The starting design is a 122-residue nanobody (VHH) set against a helical surface of a Bacillaceae ferredoxin, possibly a single domain of that protein.

Target sequence: MGGQMAIGSSLLHTVQHCEATCEHMVTHLIGLPHDDRRDVQILLVRDCADMCTLMAKYLARDSFFSKALANSCAYVCEQCALECSKFPDQMSQNCAQVCQHCAQACRAFAA

Starting nanobody: DVQLVESGGGSVQAGGSLRLSCAASGRTVSFGISAWFRQAPGKEREFVVAILGYNGLKSYADSVKGRFTISVDNAKDTVYLQMNSLKPEDTAVYYCAALAIDDDTGEPSDYWGLGTQVTVSS

The predicted pose of the binder on its target:
Amino acid sequence: MGGQMAIGSSLLHTVQHCEATCEHMVTHLIGLPHDDRRDVQILLVRDCADMCTLMAKYLARDSFFSKALANSCAYVCEQCALECSKFPDQMSQNCAQVCQHCAQACRAFAA
Amino acid sequence: DVQLVESGGGSVQAGGSLRLSCAASGRTVSFGISAWFRQAPGKEREFVVAILGYNGLKSYADSVKGRFTISVDNAKDTVYLQMNSLKPEDTAVYYCAALAIDDDTGEPSDYWGLGTQVTVSS
Repeated sequence: MGGQMAIGSSLLHTVQHCEATCEHMVTHLIGLPHDDRRDVQILLVRDCADMCTLMAKYLARDSFFSKALANSCAYVCEQCALECSKFPDQMSQNCAQVCQHCAQACRAFAA
Repeated sequence: DVQLVESGGGSVQAGGSLRLSCAASGRTVSFGISAWFRQAPGKEREFVVAILGYNGLKSYADSVKGRFTISVDNAKDTVYLQMNSLKPEDTAVYYCAALAIDDDTGEPSDYWGLGTQVTVSS
């Protein structure tokens, strides 16, 4: 267990995993035949991935605004998790859990 | 192993109410998301409701909004679905689902119950 970056590294890993999971989910969805029921899911996983990318940058440099961003990142991840949970396929369920976990971690960090 | 067990299903007349329960048996896991799905004969499984365990945010299918309420009793590791103003089209097998992180391995897992029958007669 390391020095100054250990706590930030743990949340950093969590947000980076969420970003990658959401990017994978988007890539999967756009490769399927078009399904209007997935349009909101696609939009939310894109936004979640973007928020997680910025969150990772702020955590890496100990930005003064990391806690404020973490609340916004958590909100987007919560909405993404709820939307993904509507779809019973394994990939959507996994994405939902990853996003929920990330949201919870961001909320804990911002508290 | 964690096993989800639904209960509270049964037959009821239209306009009636039922309360479904979903309890985890076996070792305790931290549930991140709990959900109910349902499946009528000859149809695909459809989403009913989901709840985030840590803050209680909920999302309902439009067909049940205002009539169904999900809740969680963390002390009992039990998820409830209160179903009011039931209609014949609510007839289905109701499945409890939970998404959790395994406390021992840290791996995400999804768990499904075997289902409980709800029958609503006119």

Residues are numbered sequentially along each chain, not by an antibody scheme. Every structure and binding outcome here is a computed prediction, not a measurement.

The nanobody's CDR2 gathers around target E78 and L82, with binder Y54 reaching on to target Q100, A103, Q104 and R107. In CDR1, binder I33 rests against target S85, A96 and Q100. CDR3 lies along target Q93 and Q97, while framework F37 and F47 cover the target's S85 to P88 stretch.

Each variant is built on the current lead, initially this design, and replaces it only if predicted to be better. Edits always name binder residues.

## Variant 1: L57->I

Binder L57, in CDR2, lies against target E78. The predicted affinity is compromised by L57->I, and the model no longer places the binder with confidence. Isoleucine is just as hydrophobic as leucine, so the likely difficulty is shape: it branches closer to the backbone.

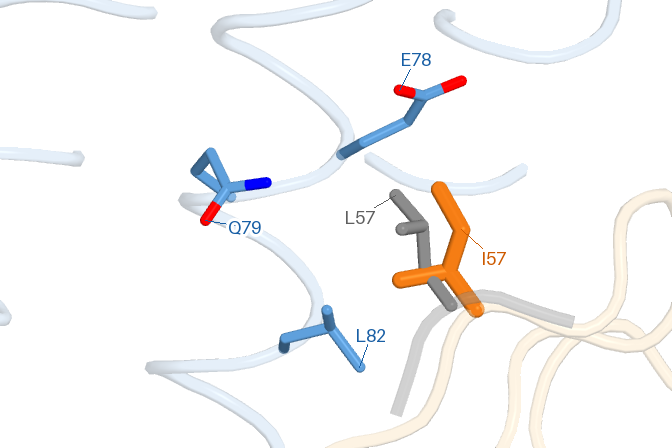
L57->I near target E78, Q79 and L82, with the old side chain gray, the new one orange and target residues blue. Each close-up shows one of several predicted models, with close polar atoms joined by dashes; some don't hold up in repeat predictions, and the text doesn't count them.

## Variant 2: L57->R

The same leucine beside target E78 now becomes a long, positive residue. Against the current lead, L57->R is predicted to leave a poorer binder. The arginine forms a salt bridge with E78 but also approaches target R107. Repulsion between the two positive charges may outweigh the new pairing.

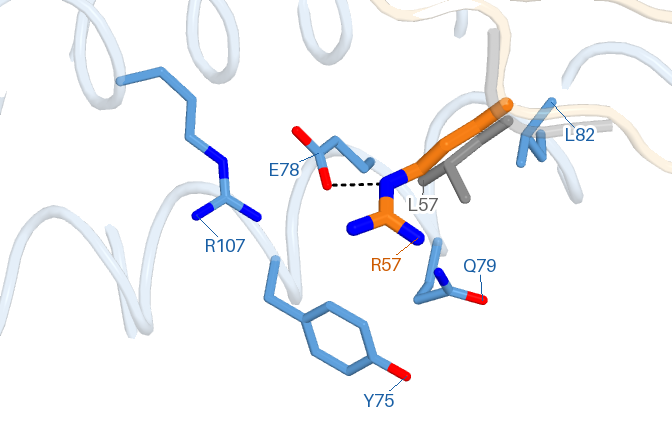
L57->R with target Y75, E78, Q79, L82 and R107.

## Variant 3: L52->T/L57->E/L99->F

In CDR2, L52 touches target E78 and L82, and L57 touches E78. L99 in CDR3 meets target Q93 and Q97. The predicted outcome for engagement is a large loss, with no reliable pose. Threonine offers less nonpolar surface and glutamate brings negative charge toward E78, but no edit can be blamed individually.

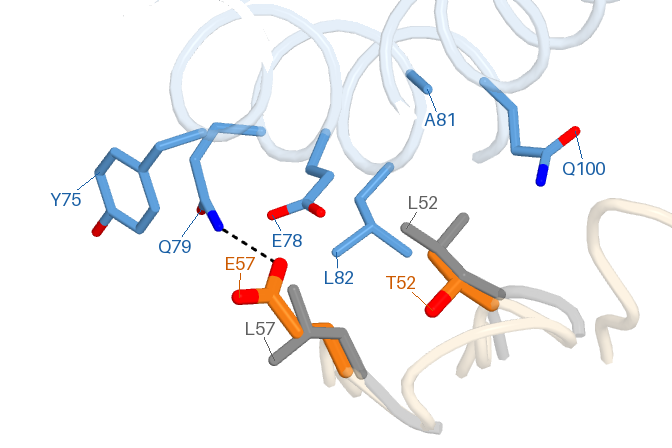
L57->E and L52->T amid target E78, A81, L82 and their neighbours.

## Variant 4: K58->Y/S59->H/I101->T

In CDR2, K58 grazes target L82 and S59 rests on it, while I101 in CDR3 contacts target Q97. What follows from these edits is severe impairment of predicted binding, and the docking becomes uncertain. Rings may crowd L82, or threonine may cover Q97 less well; this variant cannot separate the two.

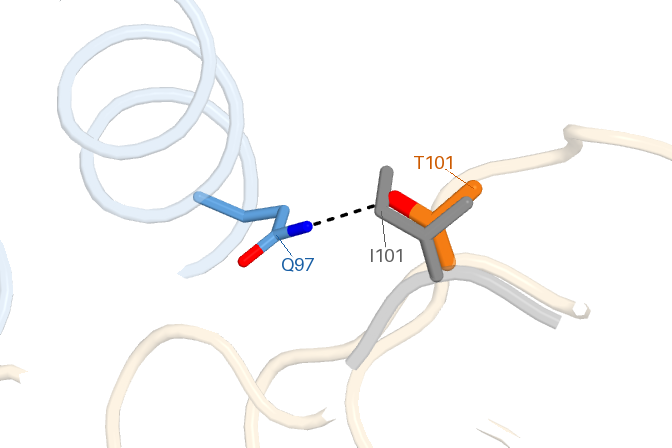
I101->T beside target Q97.

## Variant 5: G32->D/L52->S/D110->E

G32 in CDR1 brushes target Q97 and Q100, L52 contacts target E78 and L82, and D110 in CDR3 skims target Q90. Predicted affinity is badly compromised, and no dependable pose emerges. Serine gives up leucine's nonpolar bulk and aspartate adds charge where there was no side chain, either of which could contribute.

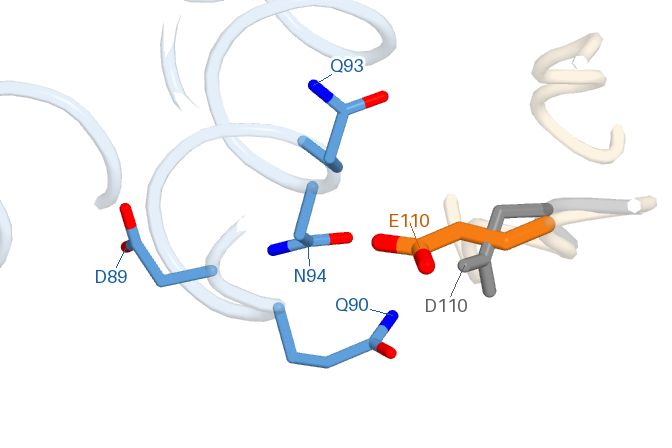
D110->E near target D89, Q90, Q93 and N94, with the variant laid onto the earlier design's pose.

## Variant 6: L99->I

Binder L99 lies against target Q93 and Q97. With L99->I, the binder is predicted to be essentially unchanged. Isoleucine reaches the same glutamines, so this site seems to accept a change of branching that position 57 does not. The current lead keeps leucine.

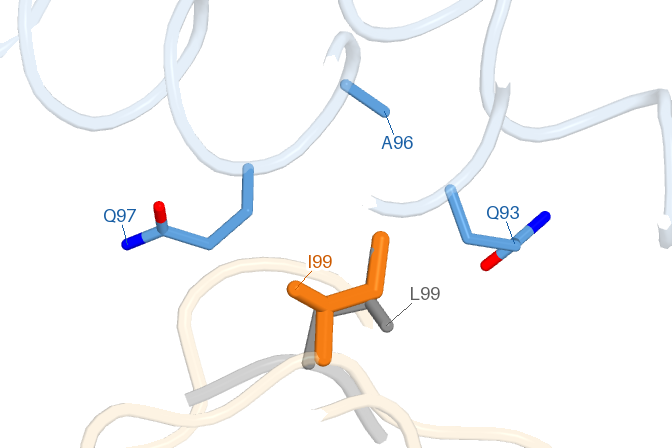
L99->I with target Q93, A96 and Q97.

## Variant 7: I33->V

Binder I33, in CDR1, contacts target S85, A96 and Q100. The computed outcome of I33->V is a large improvement, and this variant becomes the current lead.

Valine gives up S85, keeps A96 and Q100, and gains Q97, including a backbone hydrogen bond. Elsewhere, the backbone of binder G53 bonds to target Q100, binder F37 reaches target F87, and binder Y111 reaches target Q93. Binder L99 loses Q93 and binder I101 loses Q97. Removing one methyl group probably lets the nanobody settle more snugly against the helix.

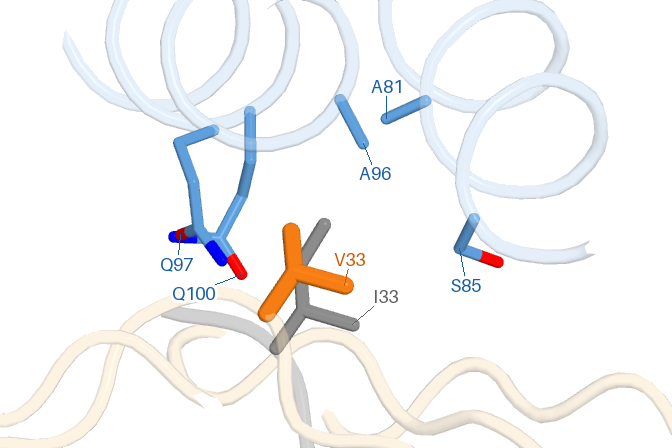
I33->V among target A81, S85, A96, Q97 and Q100.

## Variant 8: S30->G

S30, in CDR1, has no lasting contact with the target. What follows from S30->G is impairment of predicted binding. Glycine makes no contact either, and binder Y111 loses target Q93. Local contacts do not explain the result, though glycine may loosen the loop.

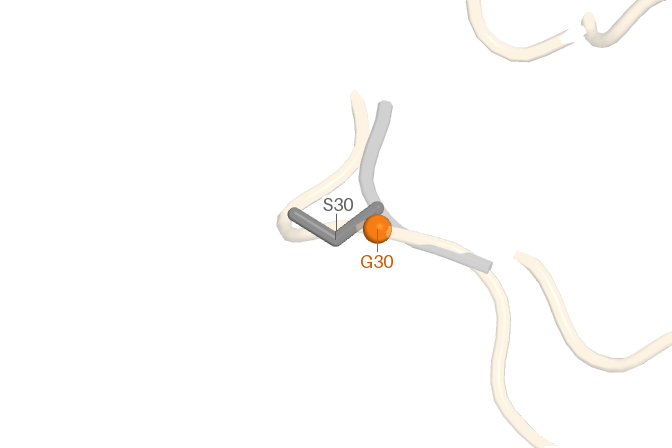
S30->G, with no target residue close enough to be drawn.

## Variant 9: L99->M

In the current lead, binder L99 touches target Q97. Predicted affinity for L99->M is compromised. Methionine retains Q97, but binder Y111 again loses target Q93. Since isoleucine was tolerated earlier, the site may prefer a compact, branched side chain to a flexible, linear one.

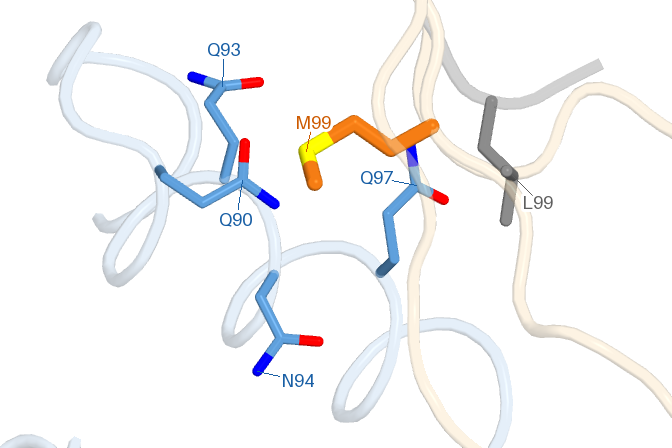
L99->M with target Q90, Q93, N94 and Q97.

## Variant 10: D103->P/G106->L/D110->S

None of these CDR3 residues holds a steady target contact in the current lead. Together the edits are predicted to leave a better binder, and all three are carried forward.

S110 hydrogen-bonds through its backbone to target Q90 and N94, and also bonds to target Q97 and the backbone of Q93. Binder S109 gains a bond to N94, and the backbone of binder F31 one to target Q100, while binder L52 loses Q100 and Y111 loses Q93. A small, neutral hydroxyl plausibly suits this amide-rich patch. P103 and L106 make no steady contact here, but they could shape the loop, so the credit stays with the set.

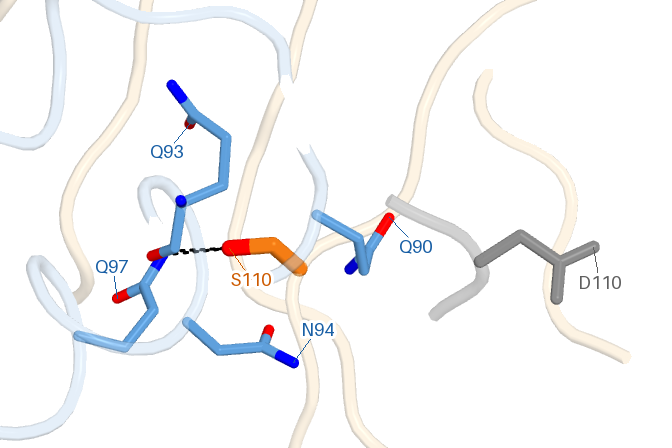
D110->S with target Q90, Q93, N94 and Q97, the old binder laid onto the new pose.

## Variant 11: Y54->M/L57->F/A97->Y

Binder Y54 hydrogen-bonds to target E78 and lies against it and target Q100, A103, Q104 and R107. Binder L57 now touches target L82, and binder A97 in CDR3 grazes target Q93. The modelled outcome is a large loss, without a trustworthy pose. Methionine lacks tyrosine's hydroxyl and the new rings may crowd their surroundings, but these effects are entangled.

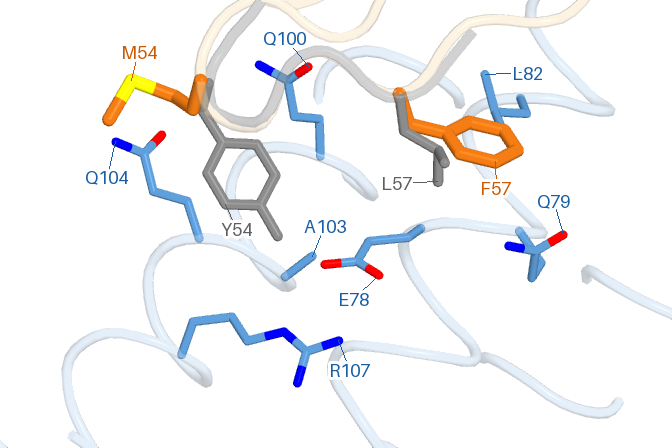
Y54->M and L57->F with target E78, L82, Q100, R107 and nearby residues, the variant laid onto the earlier design's pose.

## Variant 12: L52->I/N55->S/S110->P

Binder L52 contacts target E78 and L82, N55 in CDR2 hydrogen-bonds to E78, and S110 bonds to target Q90, Q93, N94 and Q97. What follows is heavy impairment of predicted binding.

I52 keeps leucine's partners, but S55 loses E78. P110, with neither a hydroxyl nor a backbone NH, only rests against Q90 and Q93. The bonds from binder F31 and G53 to target Q100 disappear, as does that from binder S109 to N94. This broad loss of hydrogen bonding is the likely cause.

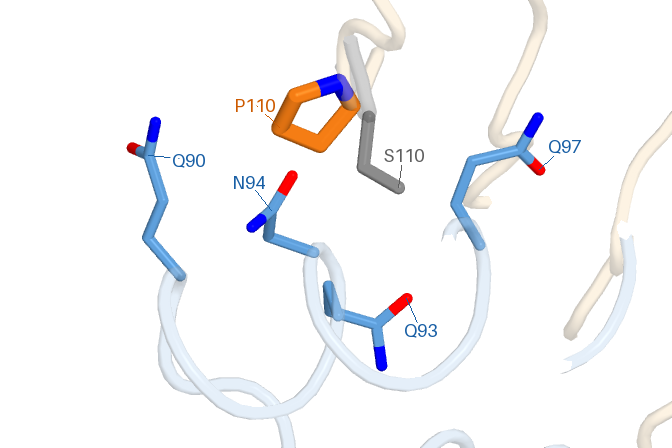
S110->P with target Q90, Q93, N94 and Q97.

## Variant 13: L52->A

This edit alone shortens the binder leucine lying against target E78 and L82. Predicted affinity is severely compromised, and the binder has no well-defined placement. Leucine's bulk probably fills space between the proteins that alanine leaves empty. That also fits the poses lost in the variants containing threonine or serine here, and the contacts kept by isoleucine.

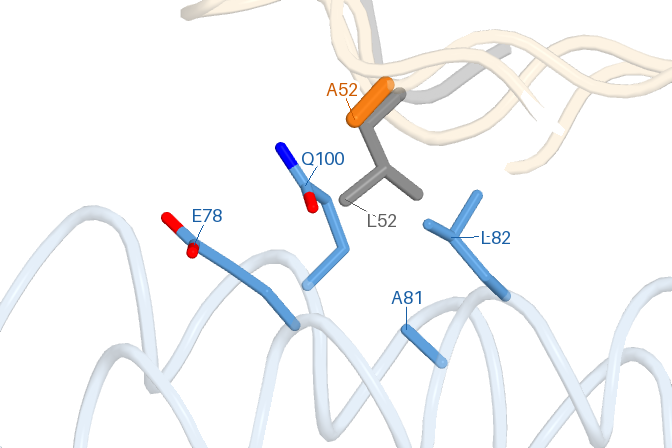
L52->A with target E78, A81, L82 and Q100.

## Variant 14: K58->T

Binder K58 makes only glancing contact with target L82. Against the current lead, K58->T is predicted to leave binding about the same. Threonine also just brushes L82, and the bond from binder F31 to target Q100 lapses without evident cost. Lysine's charge appears to matter little, and the edit is not kept.

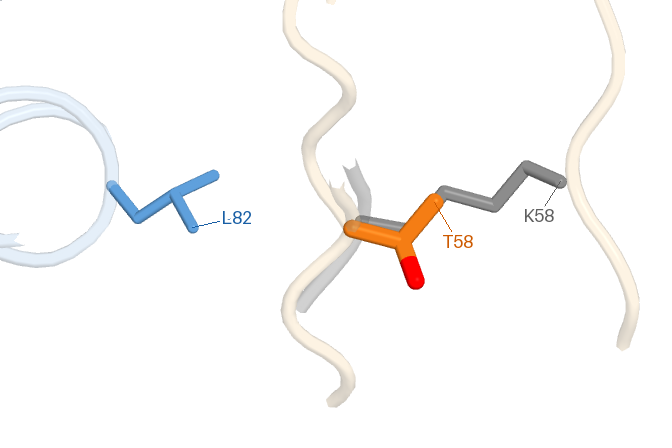
K58->T beside target L82.

## Variant 15: V33->P/G53->P/Y54->F

Binder V33 contacts target A96, Q97 and Q100, with a backbone bond to Q97. In CDR2, the backbone of G53 bonds to Q100, and Y54 bonds to target E78 while reaching toward R107. The predicted outcome is a large loss, and the pose is unresolved. Prolines restrict the backbone and remove its NH groups, while phenylalanine removes a hydroxyl; their separate costs are unknown.

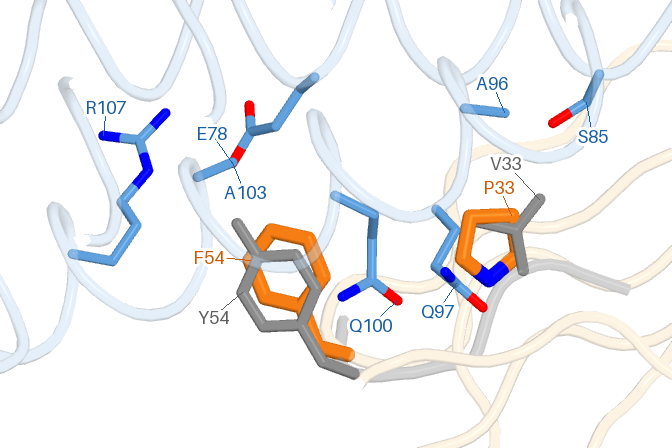
Y54->F and V33->P with target E78, A96, Q97, Q100, R107 and their neighbours.

## Variant 16: A50->G/L57->Y/L99->I

A50 in CDR2 skims target S85, L57 touches target L82, and L99 touches target Q97. What follows is strong impairment of predicted binding.

G50 grazes L82 and S85, Y57 trades L82 for target E78, and I99 contacts target Q93 and Q97. Binder F31, G53 and S109 lose their hydrogen bonds to the target. L99->I was neutral in the starting design, so suspicion falls on the CDR2 edits, though the background has since changed.

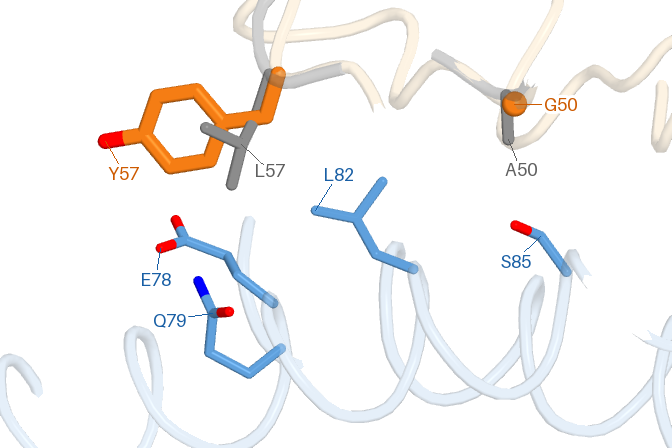
L57->Y and A50->G with target E78, Q79, L82 and S85.

## Variant 17: V29->S/G53->L/A100->S

Binder V29 in CDR1 and A100 in CDR3 have no steady target contact, while the backbone of G53 bonds to target Q100. Predicted affinity is improved, and the variant becomes the current lead with all three edits.

The new residues do little directly: S29 and L53 hold no steady contact, and binder S100 grazes target Q97. Binder G32 gains a backbone bond to Q97, L52 regains target Q100, and L99 regains target Q93. The bonds from binder F31 and G53 to Q100 go, V33 leaves target A96, and Y54 keeps only its hydrogen bond at target E78. The gain may reflect a reseating of the loops, with no single edit identifiable as its source.

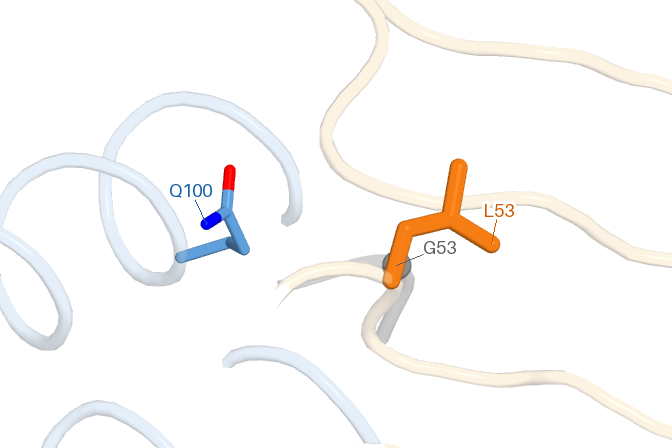
G53->L near target Q100.

## Variant 18: K58->T

This edit returns on the new background, where binder K58 still grazes target L82. It is predicted to leave an essentially unchanged binder. Threonine makes the same light contact, again suggesting a peripheral position, and lysine stays.

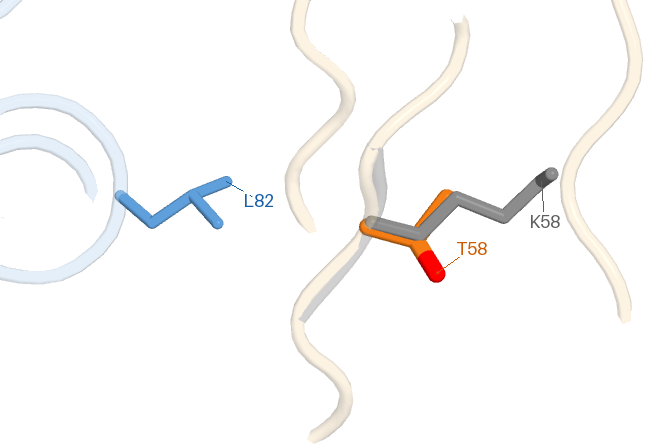
K58->T next to target L82.

## Variant 19: Y54->N

Binder Y54 hydrogen-bonds to target E78 and lies against target Q100, Q104 and R107. The computed outcome of Y54->N is no appreciable change. Asparagine lets go of E78 and R107, but bonds to Q100 and still touches Q104. The new bond may compensate for the missing ring. The current lead keeps tyrosine.

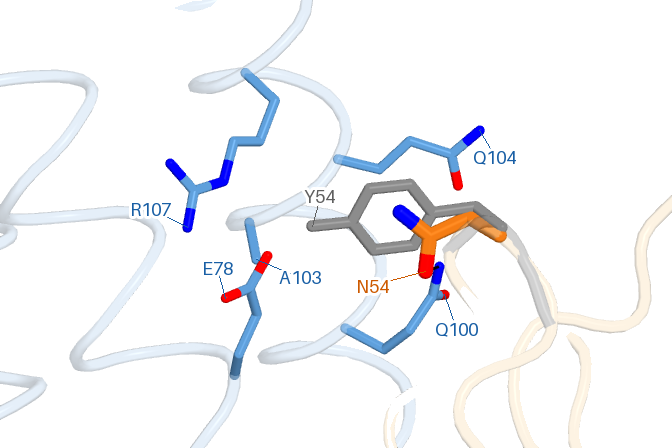
Y54->N with target E78, Q100, A103, Q104 and R107.

## The final design and what the target favors

The best design is variant 17, carrying V29->S/I33->V/G53->L/A100->S/D103->P/G106->L/D110->S. It is predicted to bind far better than the start, with a confidently modelled interface.

Final nanobody: DVQLVESGGGSVQAGGSLRLSCAASGRTSSFGVSAWFRQAPGKEREFVVAILLYNGLKSYADSVKGRFTISVDNAKDTVYLQMNSLKPEDTAVYYCAALSIDPDTLEPSSYWGLGTQVTVSS

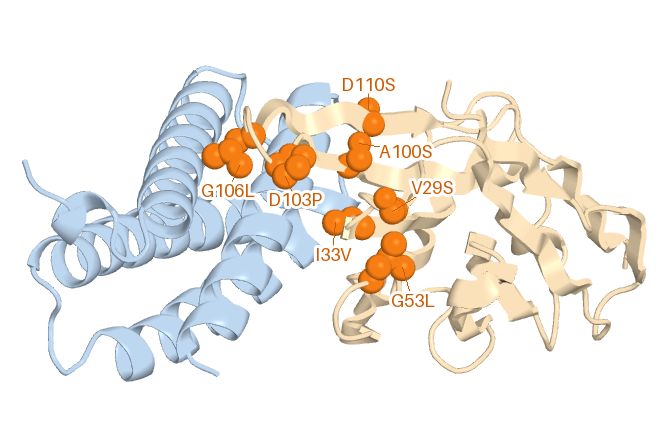
The whole final complex, with the target pale blue, the binder pale orange and side chains that differ from the start as orange spheres.

Around target E78 and L82, the predictions favor leucine at binder positions 52 and 57. Position 52 appears to need nonpolar bulk, and at 57 neither isoleucine nor a salt-bridging arginine matches leucine. Binder N55 and Y54 supply hydrogen bonds to E78, although asparagine serves about equally at 54. Position 58 accepts lysine or threonine.

Along target Q93 to Q100, the predictions favor compact side chains and an accessible backbone. Valine at binder position 33 gives the clearest single gain, with its backbone and that of G32 bonding to Q97. Position 99 suits leucine or isoleucine. Serine at 110 belongs to a favored set, though its bonds are not among the final model's main contacts. In that model, binder I101 and P108 also cover target Q97 and V98, and binder L106 reaches target H13 and H17.

The framework contributes too, though no variant tests it: binder F37, F47 and W112 cover the target's S85 to P88 stretch, and binder E44 pairs with target R37.

The predictions argue against a small residue at binder position 52, methionine at 99, glycine at 30 and positive charge near target R107. More tentatively, because these edits appear only in combinations, they also disfavor aromatic rings at 57 and prolines at 33, 53 or 110.